The target was the vanillate O-demethylase ferredoxin subunit from Actinomycetes.

Target sequence: MTEHAPASFEIELRRTGVVRVVPADRTALEIVRQELPHAEFNCLQGECGACVATVLDGIPDHRDTVLSQRARDAGKRVILCVSRSLTPRLAVDL

Starting antibody Fv, with heavy (HC) and light (LC) chains each numbered sequentially: VH: QITLKESGPTLVKPTQTLTLTCTFSGFSLSTSNISVSWIRQPPGKALEWLALIGILDRKSNNPSLKSRLTVTKDTSKNQVVLTMTNMDPVDTATYYCARNGNGQGFGYWGQGTLVTVSS VL: DIQMTQSPSSLSTSVGDRVTITCRASQGILNFLAWYQQKPGKAPKLLIYEASNLASGVASRFSGSGSGTDFTFTISSLQPEDVATYFCQQRFSSPSTFGQGTKLEIK

Backbone model:
């Protein structure tokens, strides 16, 4: 099974008031930290909840192992270190 | 049916390197949202998470044991391997491998293997 | 590391009684908490995930609640087969850490 490259998307930091591109070769967390250098993280592997953010708009592309299926289906949380977006833009409460 | 089983030596001398293999079936580590962890339990004591490995060679080690642990996988054999260097009698424990997936914690465990470290 | 402190460390009670076990995290973990049952000589069994969700195939007498730092695990009516050690696990921060366990016995 071959992995296909993820598409770029935009992340909107609603409290900060900016929109940035998350390139295919960067994580959402990396881009968020450029704007918010103290954004929380820990494992960086999608196995913990430390980099969780609240989703305000858009549909996450969940690639973590820490959110339950119910939480993923609800679409109100995203694990920024590994997850991306199914929609062109993902707005988070940051 | 999802299963995991630990294999390796049950007796190790101090300073030796422990190598344990977890052989699993019913799932793949090339599937997103799945990882395998190593967890140990000294007799009568709390569980201690050691390390994990998942897709894209995602790895994490417990910092308290950081330089002693290596975790690798062989996807073609459905195996995960833990290597732990410089064993000491305090490392005597039952060692488990467990699947972490879909955010539900460790829903599937191997039966465990007791590893005794003594002269 | 996030410390998980359980209370009590052991408990002896009667069939049919309500059992309550608590788990406190040294810092906020939202709802990234699981509860396990472990019988002697056996691997742990997942009972509760995300603080309050019952795992598949687990009896409805088991429940969990809480968020942040304070969590509660409850057996509504203790059964003989519930004799075991129960422990929590946080999954908010690496390394994932476990409570020391609560040994549950029947009088």

All structures and binding effects described here were computed, not measured.

## Candidate 1: HC 102 and 103

HC Asn102→Gln/Gly103→Asp changed two CDR-H3 residues, which hydrogen-bonded to target Arg72 and the target Leu67 backbone, respectively. The pair was likely a setback, so the starting design remained the template, the best design so far. No reliable pose emerged, and neither change could be blamed individually.

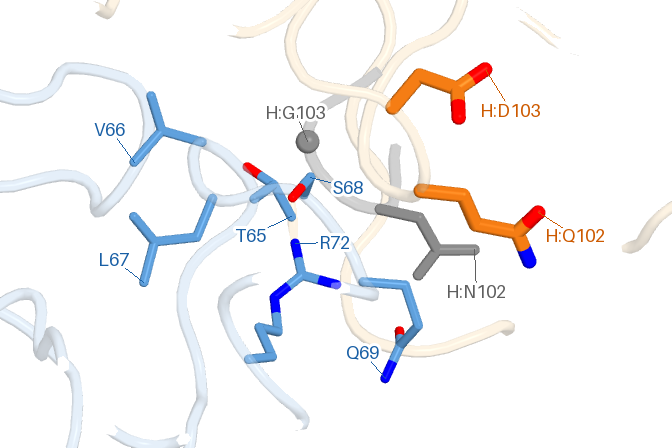
HC Asn102→Gln/Gly103→Asp near target Leu67 and Arg72, with old side chains gray, new ones orange and target residues blue. In every panel, a dashed line is a polar contact in that particular model; the text follows the consensus of the predictions, so the two can differ.

## Candidate 2: HC 104

HC Gln104→Glu altered a CDR-H3 residue with no lasting target contact. The binder was predicted to outperform the template and replaced it. Glu104 made no steady contact either, but HC Arg58 and Asn102 gained hydrogen bonds to the backbones of target Gln45 and Gln69, while LC Ser94 left target Cys43. The benefit was probably indirect.

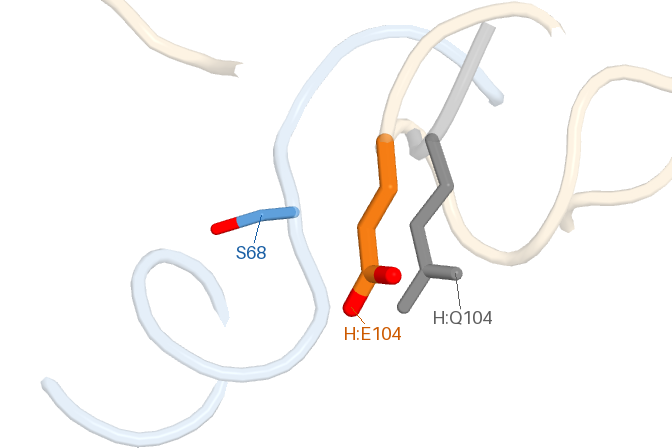
HC Gln104→Glu near target Ser68.

## Candidate 3: LC 49

LC Tyr49→Trp enlarged a framework residue resting against target Ser68. Against the template, it was predicted to underperform badly and was dropped. It had no dependable pose; the larger ring may not have fitted.

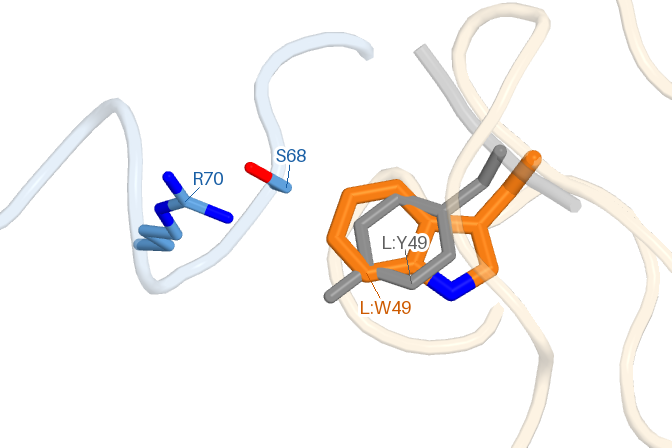
LC Tyr49→Trp near target Ser68 and Arg70.

## Candidate 4: HC 32

HC Ser32→Arg lengthened a CDR-H1 residue that had no steady partner. The outcome was a predicted gain in binding, and the change was kept. Arg32 formed salt bridges with target Glu3 and Asp61 and hydrogen-bonded to the target His62 backbone. These apparently outweighed the nearby like charge of target Arg63 and the loss of HC Arg58's contacts with target Gln45.

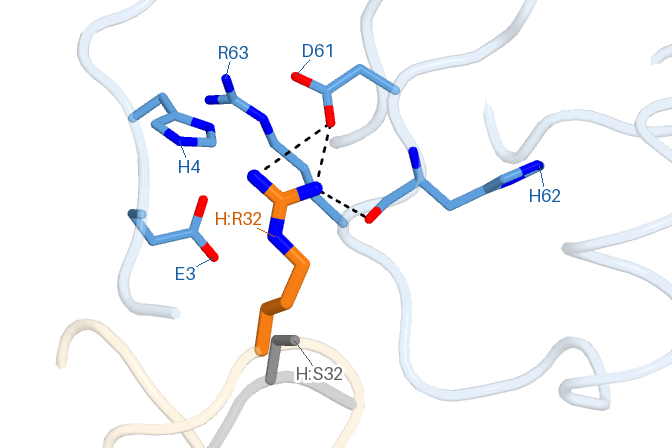
HC Ser32→Arg near target Glu3, Asp61, His62 and Arg63.

## Candidate 5: HC 30

HC Ser30→Tyr changed another CDR-H1 residue without a steady contact. In this variant, the modelled hold on the target was essentially unchanged, and the template stood. HC Arg32 gained contact with target Arg63, but the tyrosine found no partner, probably lying too far away.

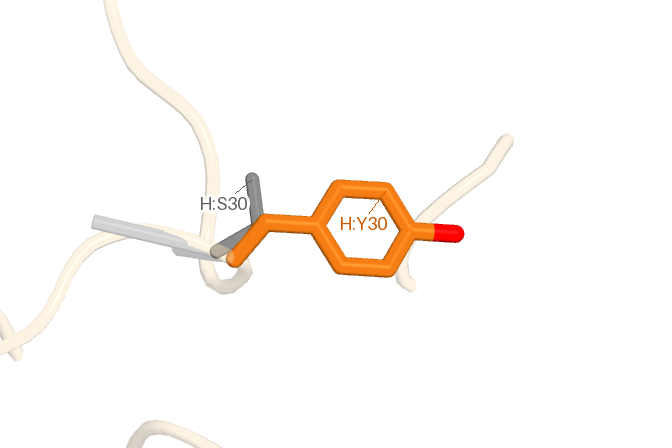
HC Ser30→Tyr, with no target residue close enough to draw.

## Candidate 6: HC 54

HC Gly54→Asp added a side chain where CDR-H2 had no stable contact. It was likely an improvement and entered the template. Asp54 only grazed target Thr65, but HC Arg58 regained its contacts with target Gln45, and HC Ser60 replaced HC Ser35 in bonding to target Glu47. Replacing the flexible glycine may have settled the loop.

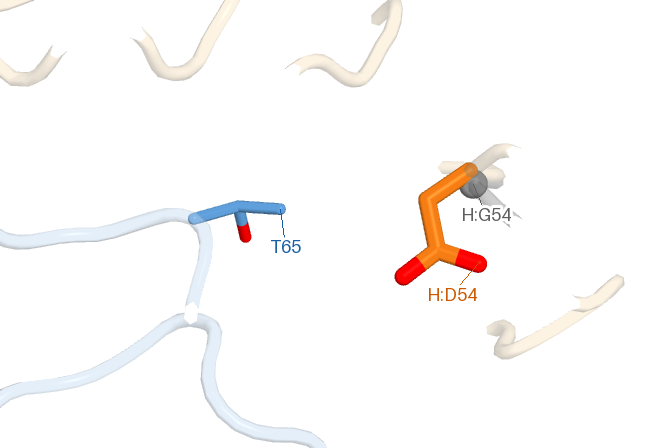
HC Gly54→Asp near target Thr65.

## Candidate 7: HC 32 and 58

HC Arg32→Val/Arg58→Gln removed two positive charges. On the target, the first had bridged to Glu3 and Asp61 and contacted Met1 and His62; the second had bonded to the Gln45 and Arg63 backbones and lain against Val82. The binder was predicted to fall far below the template and was discarded. No trustworthy pose resulted. The shorter, neutral side chains probably could not sustain those contacts, though their effects were not separated.

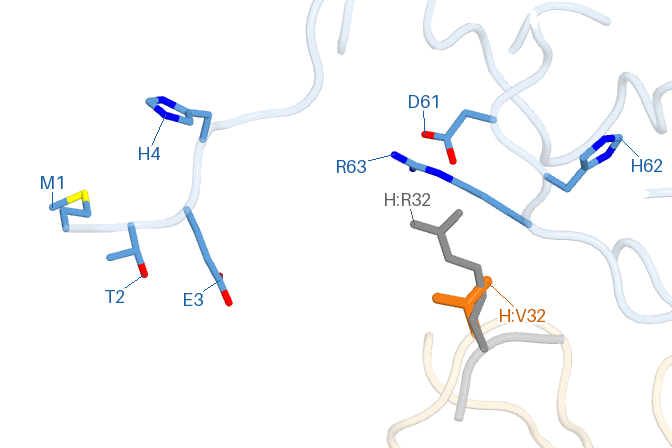
HC Arg32→Val near target Glu3, Asp61 and His62.

## Candidate 8: HC 33 and LC 32

HC Asn33→Phe/LC Phe32→Tyr changed both CDR1 loops. The asparagine had bonded to the backbones of target His62 and Asp64 and touched target Arg72; the phenylalanine had nestled against target Gly49, Val52, Val66 and Leu67. The pair's predicted standing was far below the template, which stayed.

HC Phe33 touched target His62 and Arg72 without the hydrogen bonds. LC Tyr32 kept only target Gly49 and Val66, and LC Asn31 lost its bond to target Arg77. Either change could have been responsible.

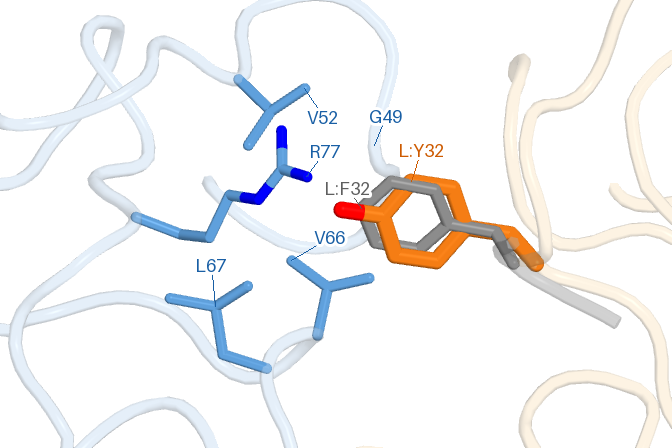
LC Phe32→Tyr near target Gly49, Val52, Val66 and Leu67.

## Candidate 9: HC 55 and LC 53

HC Ile55→Asp/LC Asn53→Ser replaced an unengaged CDR-H2 isoleucine and a CDR-L2 asparagine hydrogen-bonded to target Arg70. The outcome was a computed gain in binding, and both changes were carried forward. The aspartate merely brushed target Thr65, and the serine target Arg70. HC Asp54 settled against Thr65, while HC Arg32 lost its bridge to target Glu3. These contacts did not explain the gain.

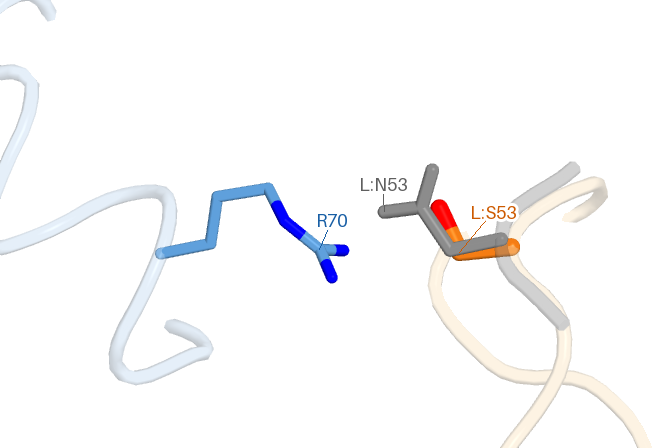
LC Asn53→Ser near target Arg70.

## Candidate 10: HC 32 and 60

HC Arg32→Ser/Ser60→Val changed the arginine engaging target Asp61 and His62 and the CDR-H2 serine bonded to target Glu47. In this variant, the predicted hold was far weaker, and neither change was kept. HC Ser32 had no steady partner, and HC Val60 touched target Gln45 and Glu47 without a hydrogen bond. LC Ser93 and Ser94 also lost their bonds to target Asn42. Candidate 4 suggested that losing the arginine contributed; the valine's share was unknown.

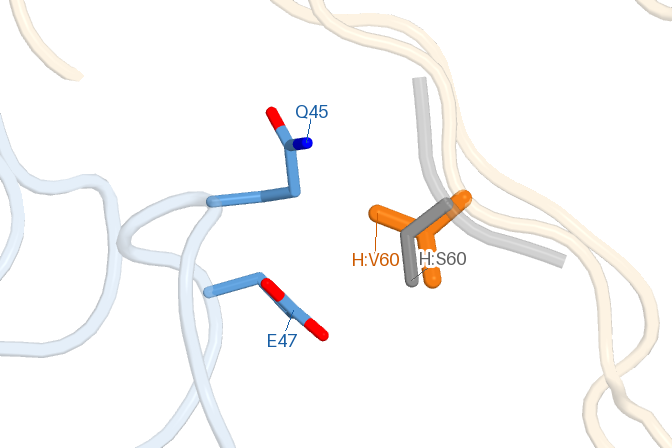
HC Ser60→Val near target Gln45 and Glu47.

## Candidate 11: LC 94

LC Ser94→Phe replaced a CDR-L3 serine bonded to target Glu47 and, through its backbone, target Asn42. It was likely a major setback and was set aside. The pose was uncertain, but phenylalanine lacks the hydroxyl and plausibly crowded this polar site.

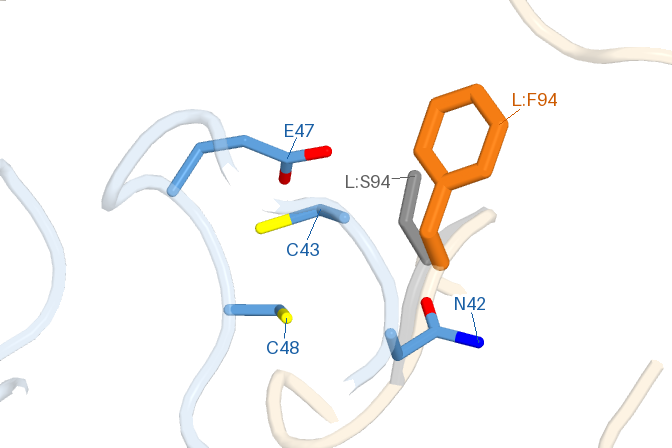
LC Ser94→Phe, laid onto the template's pose, near target Asn42 and Glu47.

## Candidate 12: LC 92

LC Phe92→Pro altered a CDR-L3 residue that lay against target Glu40, Gly49 and Ala50 and paired backbone to backbone with the latter two. The binder was predicted to underperform the template severely and was dropped. No reliable pose was found. Proline lacks a backbone NH, so it probably disrupted that pairing besides removing the aromatic surface.

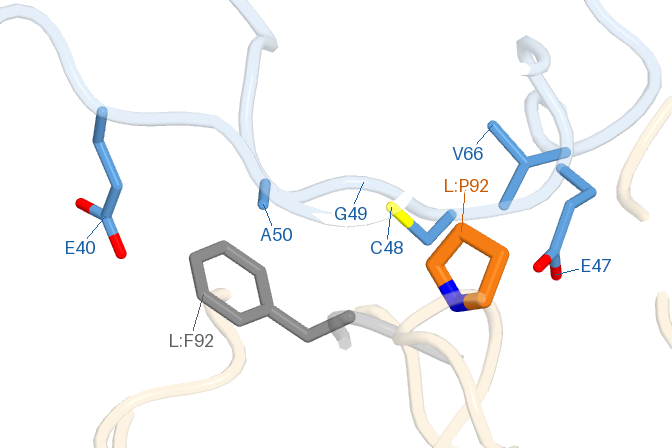
LC Phe92→Pro, laid onto the template's pose, near target Glu40, Gly49 and Ala50.

## Candidate 13: LC 32

LC Phe32→Tyr, now alone, added a hydroxyl to the ring contacting target Gly49, Val52, Val66 and Leu67. Its computed standing was far below the template, so phenylalanine stayed. The ring lost Val52, and HC Asp54, HC Ser60 and LC Phe92 lost some packing. The hydroxyl probably suited this nonpolar patch poorly.

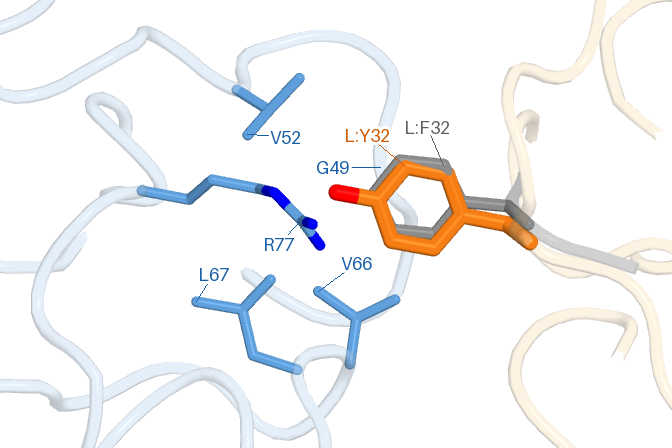
LC Phe32→Tyr near target Gly49, Val52, Val66 and Leu67.

## Candidate 14: HC 103

HC Gly103→Trp replaced a CDR-H3 glycine that skimmed target Thr65 through Ser68 and Arg72. The outcome was a large predicted loss of binding, and the template stood. The variant had no dependable pose. So close to the target, there may have been little room for a side chain, consistent with candidate 1.

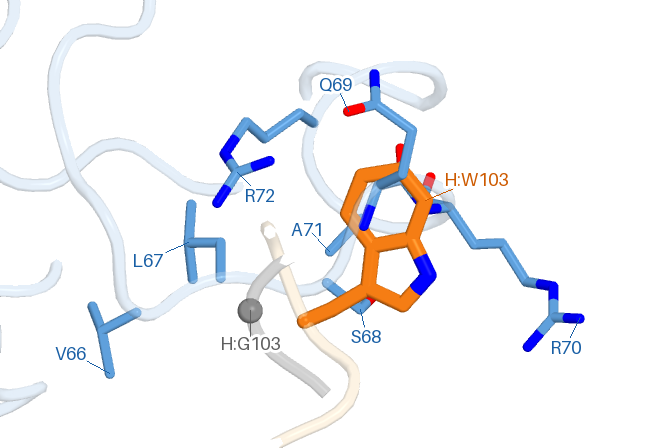
HC Gly103→Trp, laid onto the template's pose, near target Val66 through Arg72.

## Candidate 15: LC 31 and 53

LC Asn31→Asp/Ser53→Asp changed a CDR-L1 residue hydrogen-bonded to target Arg77 and a CDR-L2 residue grazing target Arg70. In this variant, the modelled hold was stronger, and it became the template. Each aspartate formed a salt bridge with its neighbouring arginine. Charge complementarity was the likely reason, although neither change was tested alone.

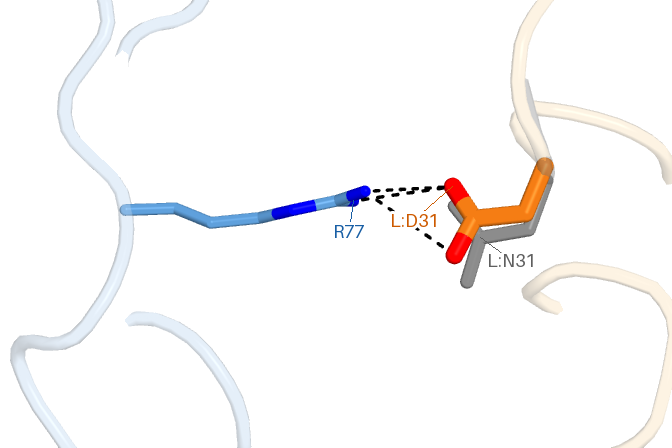
LC Asn31→Asp near target Arg77.

## Candidate 16: LC 93

LC Ser93→Val replaced a CDR-L3 serine hydrogen-bonded to target Asn42. It was likely a wash and was not adopted. Valine rested against Asn42 instead, and LC Phe92 lost contact with target Glu40. The new packing may have offset these losses.

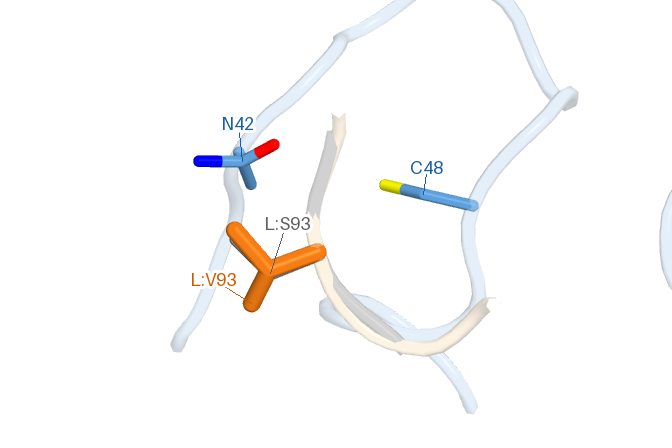
LC Ser93→Val near target Asn42 and Cys48.

## Candidate 17: HC 32 and LC 31

HC Arg32→Tyr/LC Asp31→Asn changed the salt-bridge partners of target Asp61 and Arg77, respectively. The binder was predicted to perform far worse than the template and was discarded. The tyrosine only grazed target His62 and Arg72, while the asparagine hydrogen-bonded to Arg77. HC Asn33, Ser35 and Asp54 lost contacts, though HC Asn102 and LC Glu50 gained some. Losing both charge pairs probably drove the decline, in unknown proportions.

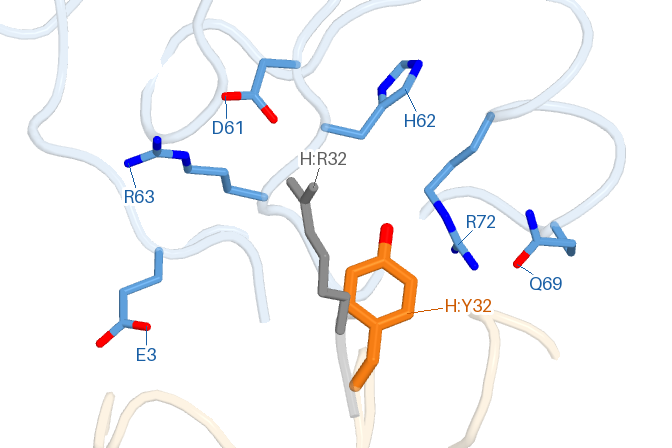
HC Arg32→Tyr near target Asp61, His62 and Arg72.

## Candidate 18: LC 32

LC Phe32→Tyr was applied to the updated template, whose ring still contacted target Gly49, Val52, Val66 and Leu67. It again stood far below the template in the predictions and was not kept. This time tyrosine retained those partners, while HC Lys59 lost its backbone bond to target Gln45. Losing Val52 therefore could not explain every tyrosine result; the cost of burying a hydroxyl remained plausible but unproven.

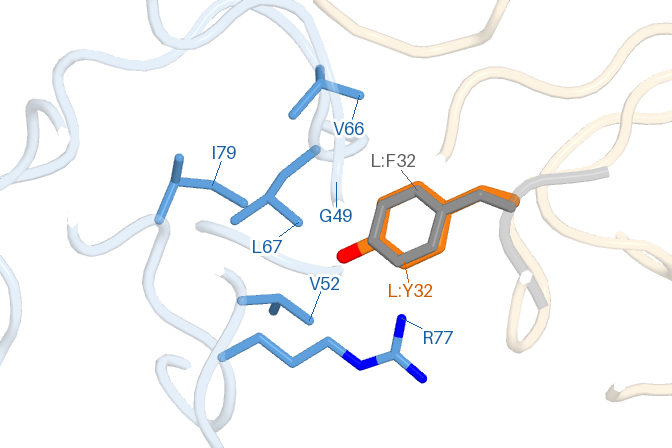
LC Phe32→Tyr near target Val52, Val66, Leu67 and Ile79.

## The resulting design

Candidate 15 was the best overall, predicted to bind far better than the start. It carried HC Ser32→Arg/Gly54→Asp/Ile55→Asp/Gln104→Glu and LC Asn31→Asp/Asn53→Asp.

Final sequence: VH: QITLKESGPTLVKPTQTLTLTCTFSGFSLSTRNISVSWIRQPPGKALEWLALIDDLDRKSNNPSLKSRLTVTKDTSKNQVVLTMTNMDPVDTATYYCARNGNGEGFGYWGQGTLVTVSS VL: DIQMTQSPSSLSTSVGDRVTITCRASQGILDFLAWYQQKPGKAPKLLIYEASDLASGVASRFSGSGSGTDFTFTISSLQPEDVATYFCQQRFSSPSTFGQGTKLEIK

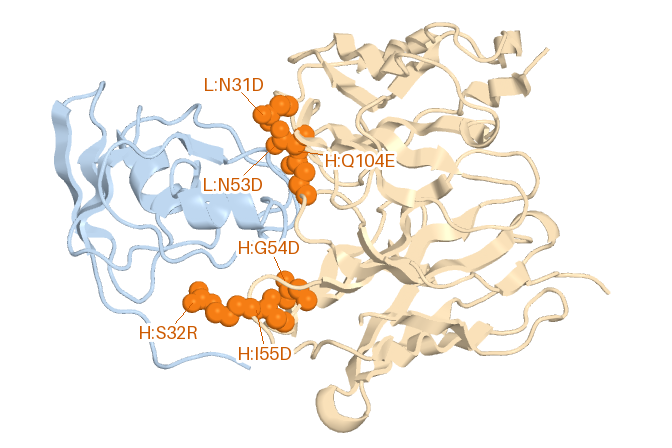
The final complex, with the target pale blue, the binder pale orange and side chains differing from the start as orange spheres.

## What the predictions favored

The predictions favored complementary charges: arginine at HC 32 facing target Asp61, and aspartates at LC 31 and 53 facing target Arg77 and Arg70. Acidic residues at HC 54, 55 and 104 accompanied gains for less clear reasons.

LC Phe32 covered the target's nonpolar Gly49, Val52, Val66 and Leu67 patch, and LC Phe92 paired with the target backbone at Gly49 and Ala50. HC Asn33 and Arg58 bonded to the target backbone elsewhere, while small hydroxyl side chains at HC 60 and LC 94 engaged target Glu47.

HC 30 tolerated tyrosine and LC 93 valine, without benefit. The predictions argued against a hydroxyl on LC Phe32, proline at LC 92, removal of HC Arg32, and bulky replacements for LC Tyr49, LC Ser94 or HC Gly103.